The site on bacterial bleomycin resistance protein poses a mixed chemical problem. Small alanines and larger hydrophobic side chains lie among acidic groups and loop backbone, so a binder has to cover nonpolar surface while accommodating the polar atoms beside it. The binder here is a 122-residue nanobody. All structures are generated by computation, and all binding effects are predicted from them rather than measured.

Target sequence: MVPELAVTDFAASWAFYVEAIGFKVRIRRENPDFAYLCYGQVQLMIEQVHEGGWLTAEMAYPLGRGINLQIDVPDIETLYSRLLRLSTPLFRPLRENCYDTGERVECQKEFLVQDPDGYLLRFCQPVG

Starting nanobody: QVQLQESGGGLVQAGGSLRLSCAKSGRSVSGLAMGWFRQAPGKEREFVAAINYSGTITNYADSVKGRFTILRDKGMNTAYLQMNSLEPEDTAVYYCAAGWPFTRDPELYNFWGQGTQVTVSS

Folding the sequences together gives this model.
Amino acid sequence: MVPELAVTDFAASWAFYVEAIGFKVRIRRENPDFAYLCYGQVQLMIEQVHEGGWLTAEMAYPLGRGINLQIDVPDIETLYSRLLRLSTPLFRPLRENCYDTGERVECQKEFLVQDPDGYLLRFCQPVG
Amino acid sequence: QVQLQESGGGLVQAGGSLRLSCAKSGRSVSGLAMGWFRQAPGKEREFVAAINYSGTITNYADSVKGRFTILRDKGMNTAYLQMNSLEPEDTAVYYCAAGWPFTRDPELYNFWGQGTQVTVSS
């Protein structure tokens, strides 16, 4: 599944996804501004809101209400530390949660951050 | 750490003008929106104006539309609030804020200045 996010300020979204998080750009187009982004196996598109776009209703901030996008990453602590050094606003700080699956105790680390339009991202890494 | 510093407040007669400035310093992610809020004594903090990172979208409270203009410099680190046709009801402490998403909701702004007093005499 590859979500396509309608963004209201493509320059802000680029600064967030490409410069701060470190998504790699697979495809870049203009008129409207568009980027197809990759972070490992995770794929994501961002496109500048424009007339004729596929908007289902009038948009109101924060965008993407009712969803969060889970992104599994190989080194969540390095990413988290990078975002902290950039004073990136966070929705929830890095936490480790453990739960009993019935066969073993499983733990994962996660933090949540909103992008410039409010789309909620949940970064995760399994731990042990 | 990100710091926001307001300036330009003061005393002005009704019908007058002031320009507030807010300088953002410290290392931060690019892409932050900037906004202005105000709080009169005994009242809750209320939204005044906001501008997105690229400066292409602005939003104003109904009470200030046509009188106030929010602007942002090319460096993306300073926002201004041009306040014209000031009324006594505009008297308040004005706070600069930065954050995302682009919003009128003060709870979603992550960084705040200390405030600057604006007093409009009749």

Numbering runs sequentially along each chain, not by an antibody scheme. At the start, the binder's CDR1 hydrogen-bonds to target Leu86 and Ser87. In CDR2, Asn52, Tyr53 and Ser54 all hydrogen-bond to target Asp9. In CDR3, Trp100 lies against target Phe16, Thr88, Pro89 and Pro116. Each round makes substitutions in the incumbent, the best binder so far.

Round 1 is Val29Ile, which is predicted to outperform the starting design and becomes the incumbent. This CDR1 residue keeps its backbone hydrogen bond with target Leu86, and with an extra carbon it now reaches target Ala20 and Thr88. Better filling of this patch is the likely benefit. CDR3 also adjusts: Leu108 replaces Phe102 against target Tyr61, while Trp100 leaves target Thr88 and Pro101 leaves target Asp117.

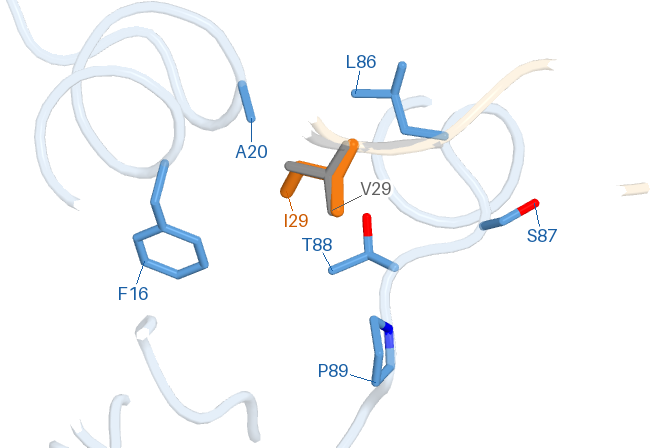
Val29Ile, with the old side chain in gray, the new one in orange, and target residues including Ala20, Leu86 and Thr88 in blue. Throughout, dashed lines are the polar contacts of just the one model drawn; the text goes by what most predictions agree on, which may be fewer bonds.

Round 2 makes Ser54Asp in CDR2, and predicted binding goes sharply down. Serine hydrogen-bonds to target Asp9 through both backbone and side chain, whereas the variant cannot be placed reliably. Repulsion between neighboring carboxylates is a plausible cause. Ser54 stays.

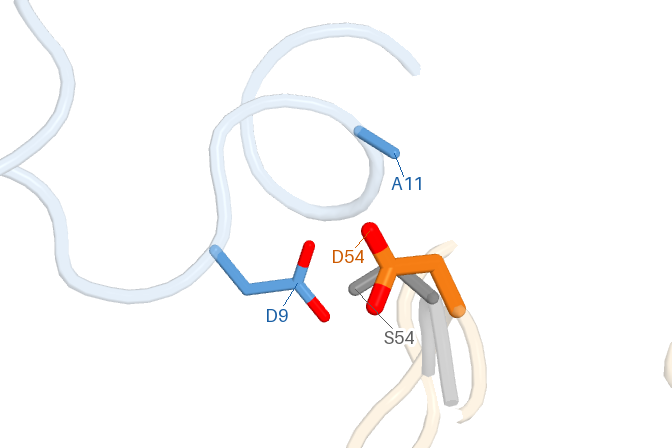
Ser54Asp laid onto the earlier design's pose, beside target Asp9 and Ala11.

In round 3, what Ser28Lys/Ile57Pro does to modelled binding is reduce it greatly. Ser28 in CDR1 and Ile57 in CDR2 only graze target Leu86 and Thr8, respectively, and neither replacement holds a contact. Among other shifts, binder Asn52 loses its hydrogen bond to target Asp9, and CDR3 loses packing on target Pro116 and Tyr61. Proline may distort CDR2, but the two substitutions cannot be separated, and both are dropped.

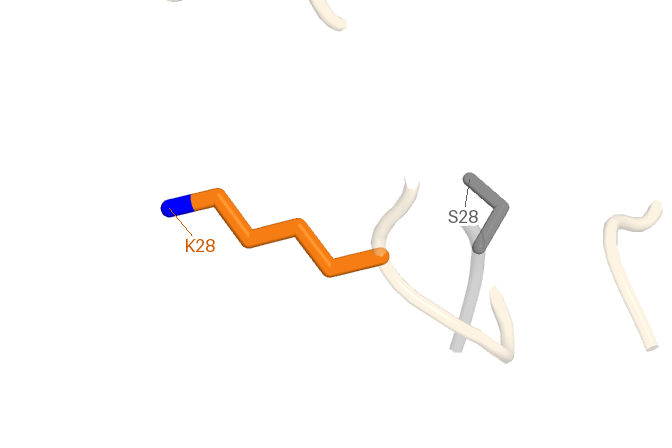
Ser28Lys, with the old binder laid onto the new pose and no target residue near enough to draw.

The likely effect of round 4, Ser28Gly/Ser30Asn/Ser54Ile, is that binding gets neither stronger nor weaker, so the incumbent stands. In CDR1, Gly28 gives up a faint contact and Asn30 gains a hydrogen bond to target Glu19. Ile54 keeps the backbone bond to target Asp9 and trades the hydroxyl's bond for packing. The serine hydroxyl thus appears dispensable, although the other substitutions could be compensating.

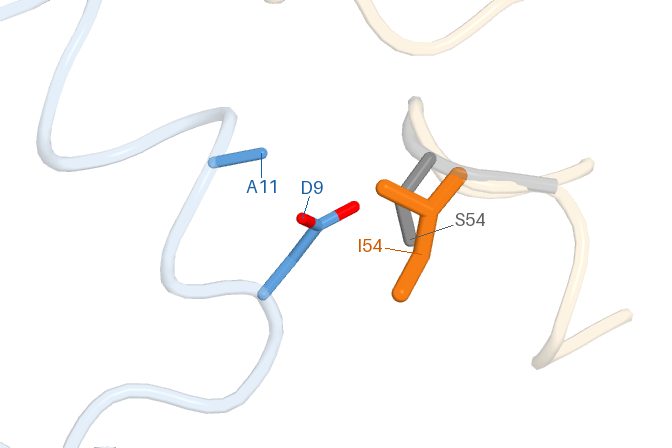
Ser54Ile next to target Asp9 and Ala11.

In round 5, Asn52Arg/Tyr53Val within CDR2 strongly disfavors predicted binding and is discarded. In the incumbent, both residues hydrogen-bond to target Asp9, and the tyrosine covers target Ala11 and Ala12. The variant has no dependable pose. Arginine could in principle pair with aspartate, but it may be too long here, or valine too short to cover the alanines.

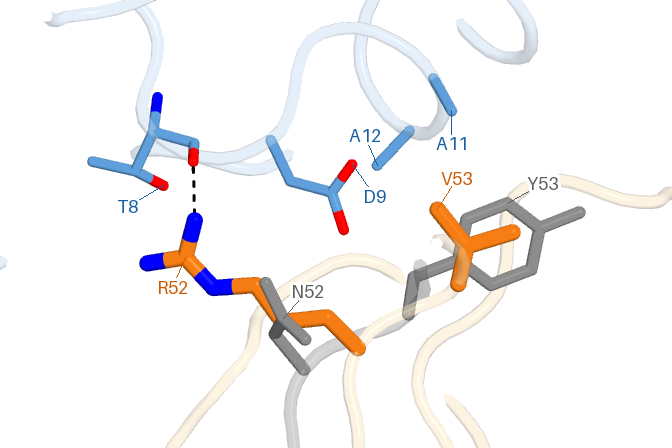
Asn52Arg/Tyr53Val with target Thr8, Asp9, Ala11 and Ala12.

Think of round 6, Gly31Leu, as a large downgrade to predicted binding. The CDR1 glycine lightly brushes target Ala12 and Ala15. Leucine presses against target Ala15, Phe16 and Leu86, and binder Trp100 gains contacts too, but the pose shifts and binder Leu108 leaves target Tyr61. The side chain seems to make room by displacing the binder, so added contact need not mean a better fit. Gly31 stays.

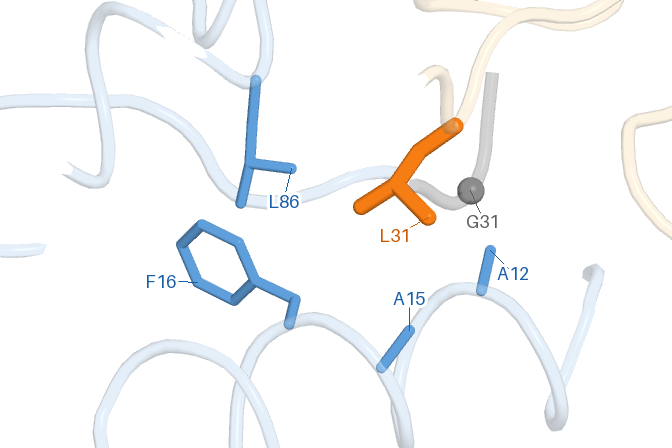
Gly31Leu among target Ala12, Ala15, Phe16 and Leu86.

Round 7 is Ser30Leu/Ser54Pro/Leu108Val, which is predicted to underperform the incumbent by a wide margin and is dropped. The original residues sit at target Glu19, Asp9 and Tyr61, respectively, and the variant yields no trustworthy arrangement. Proline lacks the amide hydrogen that position 54 presumably offers Asp9, which makes it a suspect, though it is not tested alone.

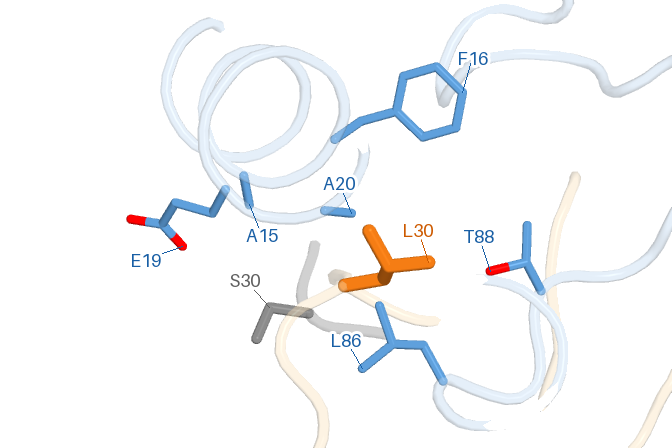
Ser30Leu with target residues including Ala15, Phe16 and Glu19.

Round 8 makes Ser28Thr/Ser30Asn/Phe102Leu, and predicted binding goes up. All three carry forward. Before and after, position 28 only skims target Leu86, position 30 skims target Ala15 and Glu19, and position 102 in CDR3 has no lasting contact. The contacts do not explain the gain.

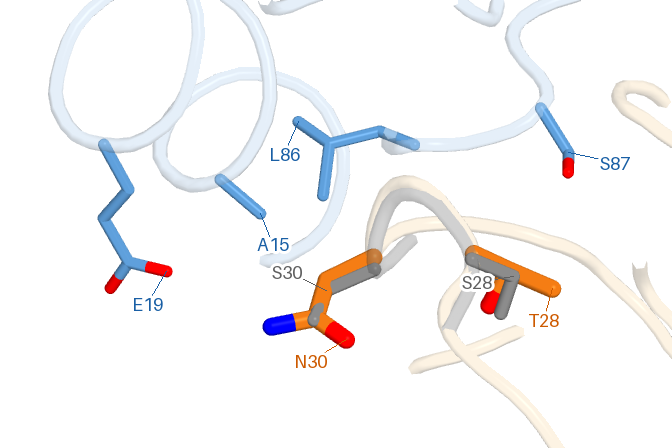
Ser28Thr and Ser30Asn near target Ala15, Glu19, Leu86 and Ser87.

In round 9, what Thr28Ile/Ile57Asn does to modelled binding is improve it, and the pair joins the incumbent. Ile28 brushes target Ser87 as well as Leu86, while Asn57 loses the faint touch on target Thr8. Elsewhere, binder framework residue Gln3 gains a hydrogen bond to target Ser87, binder Tyr53 extends onto target Ala15, and binder Phe111 meets target Pro89. The benefit may therefore be indirect, through better seating of other residues.

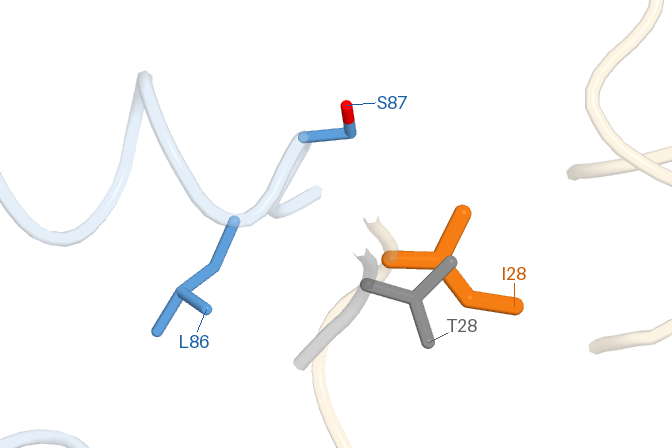
Thr28Ile beside target Leu86 and Ser87.

The likely effect of round 10, Ile29Leu/Leu108Gln, is that binding gets weaker, so neither is kept. Ile29 by now rests on target Phe16, Ala20 and Thr88. Leucine retains only Thr88 and the backbone bond to Leu86, and the binder's Gln3 bond disappears. Gln108 still lies against target Tyr61. This suggests that branching at position 29 matters, though glutamine may share the blame.

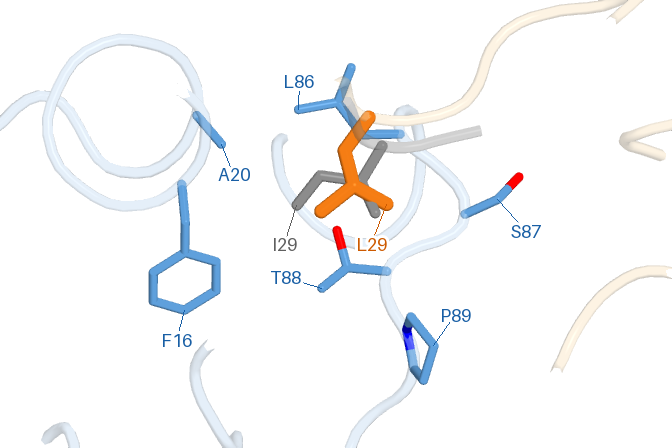
Ile29Leu with target residues including Phe16, Ala20 and Thr88.

In round 11, Asn30Gly/Tyr53His/Leu108Ile, spread over all three CDRs, strongly disfavors predicted binding and is set aside. The incumbent's Asn30 makes little contact, while Tyr53 covers the target's helical alanines and Leu108 meets target Tyr61. A smaller, more polar ring may suit those alanines poorly, but without a reliable pose the cause remains open.

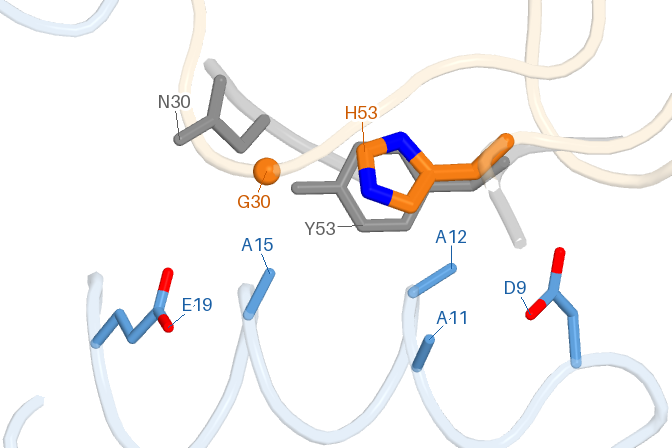
Asn30Gly and Tyr53His with target Asp9, Ala11, Ala12, Ala15 and Glu19.

Think of round 12, Ile28Pro/Asn30Asp, as a downgrade to expected binding, leaving the incumbent in place. Asp30 puts a negative charge near target Glu19, where asparagine is neutral. Pro28 still grazes target Leu86 but no longer Ser87. Binder Gln3 and Arg27 lose their hydrogen bonds to that serine, and Tyr53 leaves target Ala15. Repulsion and a constrained CDR1 backbone could both contribute.

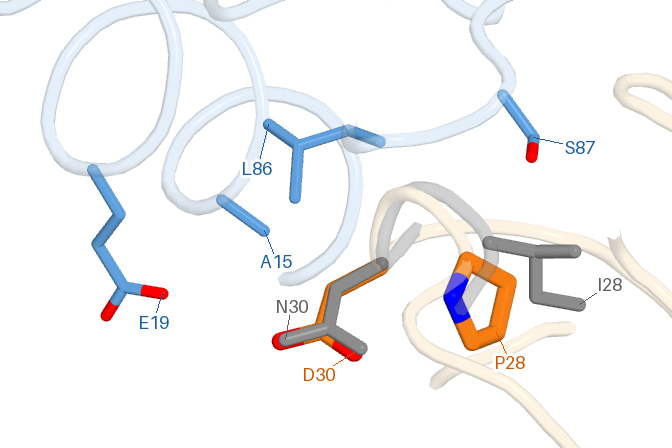
Ile28Pro/Asn30Asp near target Ala15, Glu19, Leu86 and Ser87.

Round 13 is Leu108Phe, which is predicted roughly to match the incumbent. Either side chain rests against target Tyr61, and an aromatic ring apparently adds nothing to what leucine supplies. Leu108 stays.

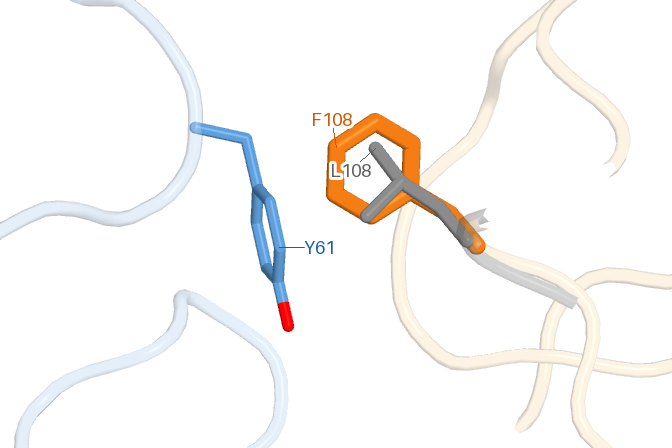
Leu108Phe beside target Tyr61.

Round 14 makes Gly31Arg, and predicted binding goes far down. Where glycine hardly meets the target helix, arginine contacts Ala15 and forms a salt bridge with Glu19. However, binder Gln3 and Arg27 lose their bonds to target Ser87, and Ile29 comes off target Phe16. Since leucine also fares badly here, bulk is the probable problem, and glycine is retained.

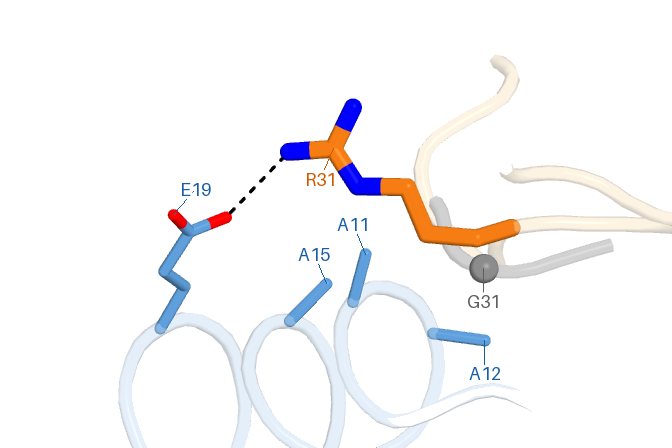
Gly31Arg with target Ala11, Ala12, Ala15 and Glu19.

In round 15, what Ile28Leu/Asn30Asp/Tyr53Gln does to computed binding is reduce it severely, and the set is rejected. Leu28 makes the same light contacts as isoleucine, but Asp30 again approaches target Glu19. Gln53 keeps the backbone bond to target Asp9 and the packing on Ala11 and Ala12, yet misses Ala15. At target Ser87, binder Val2 arrives as Gln3 and Phe111 withdraw. Like charges and poorer helix coverage are both plausible costs.

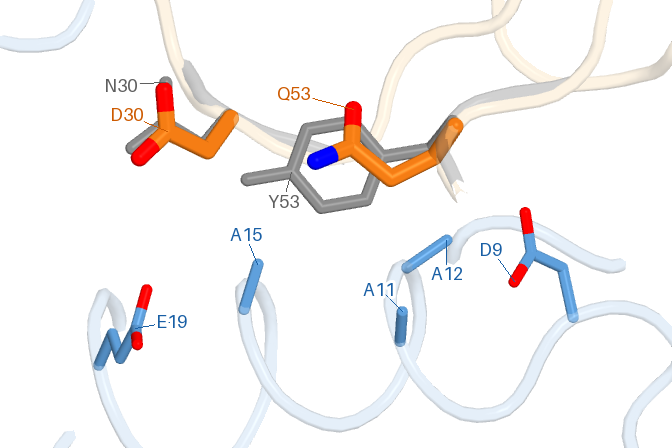
Asn30Asp and Tyr53Gln with target Asp9, Ala11, Ala12, Ala15 and Glu19.

The likely effect of round 16, Arg27Leu/Phe111His, is that binding stays about the same, and the incumbent holds. Position 27 bonds to target Ser87 through its backbone, which leucine preserves. In CDR3, His111 stays against Ser87 and gains a hydrogen bond to its backbone but loses target Pro89, while binder Ile29 loses target Phe16. These changes may roughly cancel.

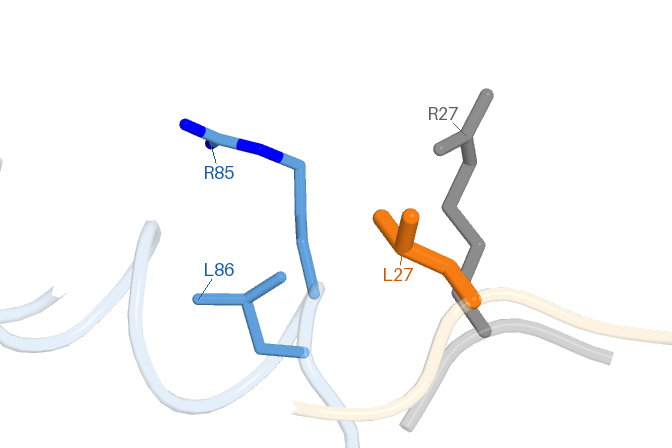
Arg27Leu beside target Arg85 and Leu86.

In round 17, Tyr53Lys/Pro101Phe/Phe111Ile strongly disfavors predicted binding and is not adopted. It replaces three packing residues at once: Tyr53 on the target's alanines, Pro101 of CDR3 on target Tyr61, and Phe111 on target Ser87 and Pro89. No credible pose emerges, so the loss cannot be assigned to any one of them.

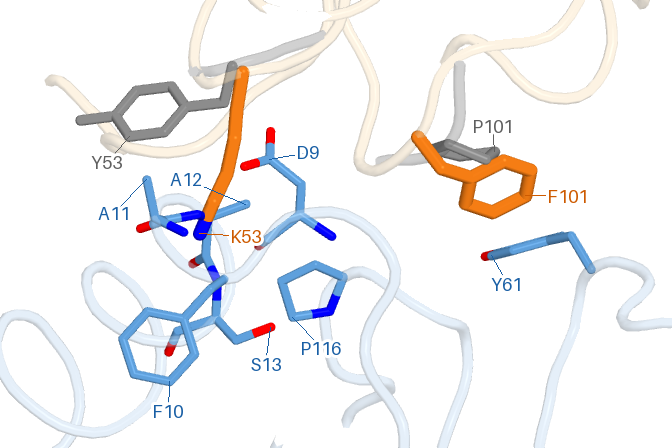
Tyr53Lys and Pro101Phe laid onto the earlier design's pose, with target residues including Asp9, Ala12, Tyr61 and Pro116.

The best design overall is the incumbent from round 9, which differs from the start by Ser28Ile/Val29Ile/Ser30Asn/Ile57Asn/Phe102Leu. Its predicted binding is far better than the starting design's, and its interface is modelled with confidence.

Final nanobody: QVQLQESGGGLVQAGGSLRLSCAKSGRIINGLAMGWFRQAPGKEREFVAAINYSGTNTNYADSVKGRFTILRDKGMNTAYLQMNSLEPEDTAVYYCAAGWPLTRDPELYNFWGQGTQVTVSS

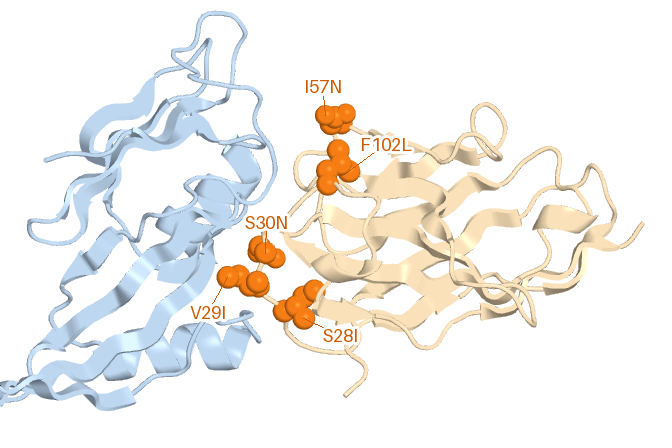
The whole final complex, with the target in pale blue, the binder in pale orange, and side chains that differ from the start as orange spheres.

The predictions favor a binder whose CDR1 backbone, at positions 27 and 29, hydrogen-bonds to target Ser87 and Leu86, supported by framework Gln3. Isoleucine at 29, against target Phe16, Ala20 and Thr88, is the one improvement isolated by a single substitution. In CDR2, they favor positions 52 to 54 gathered around target Asp9, with Asn52 offering a side-chain hydrogen bond and Tyr53 covering the helical alanines. Every variant lacking that tyrosine fares far worse, though each carries other substitutions too.

In CDR3, the favored interface is largely nonpolar: Trp100 on target Phe16 and Pro116, Pro101 and leucine or phenylalanine at 108 on target Tyr61, and Asn110 and Phe111 on target Pro89. The predictions favor keeping glycine at 31 and avoiding bulk there, even when it adds packing or a salt bridge. They also argue against aspartate at 54 and, from combined substitutions only, against aspartate at 30 and proline at 28, 54 or 57.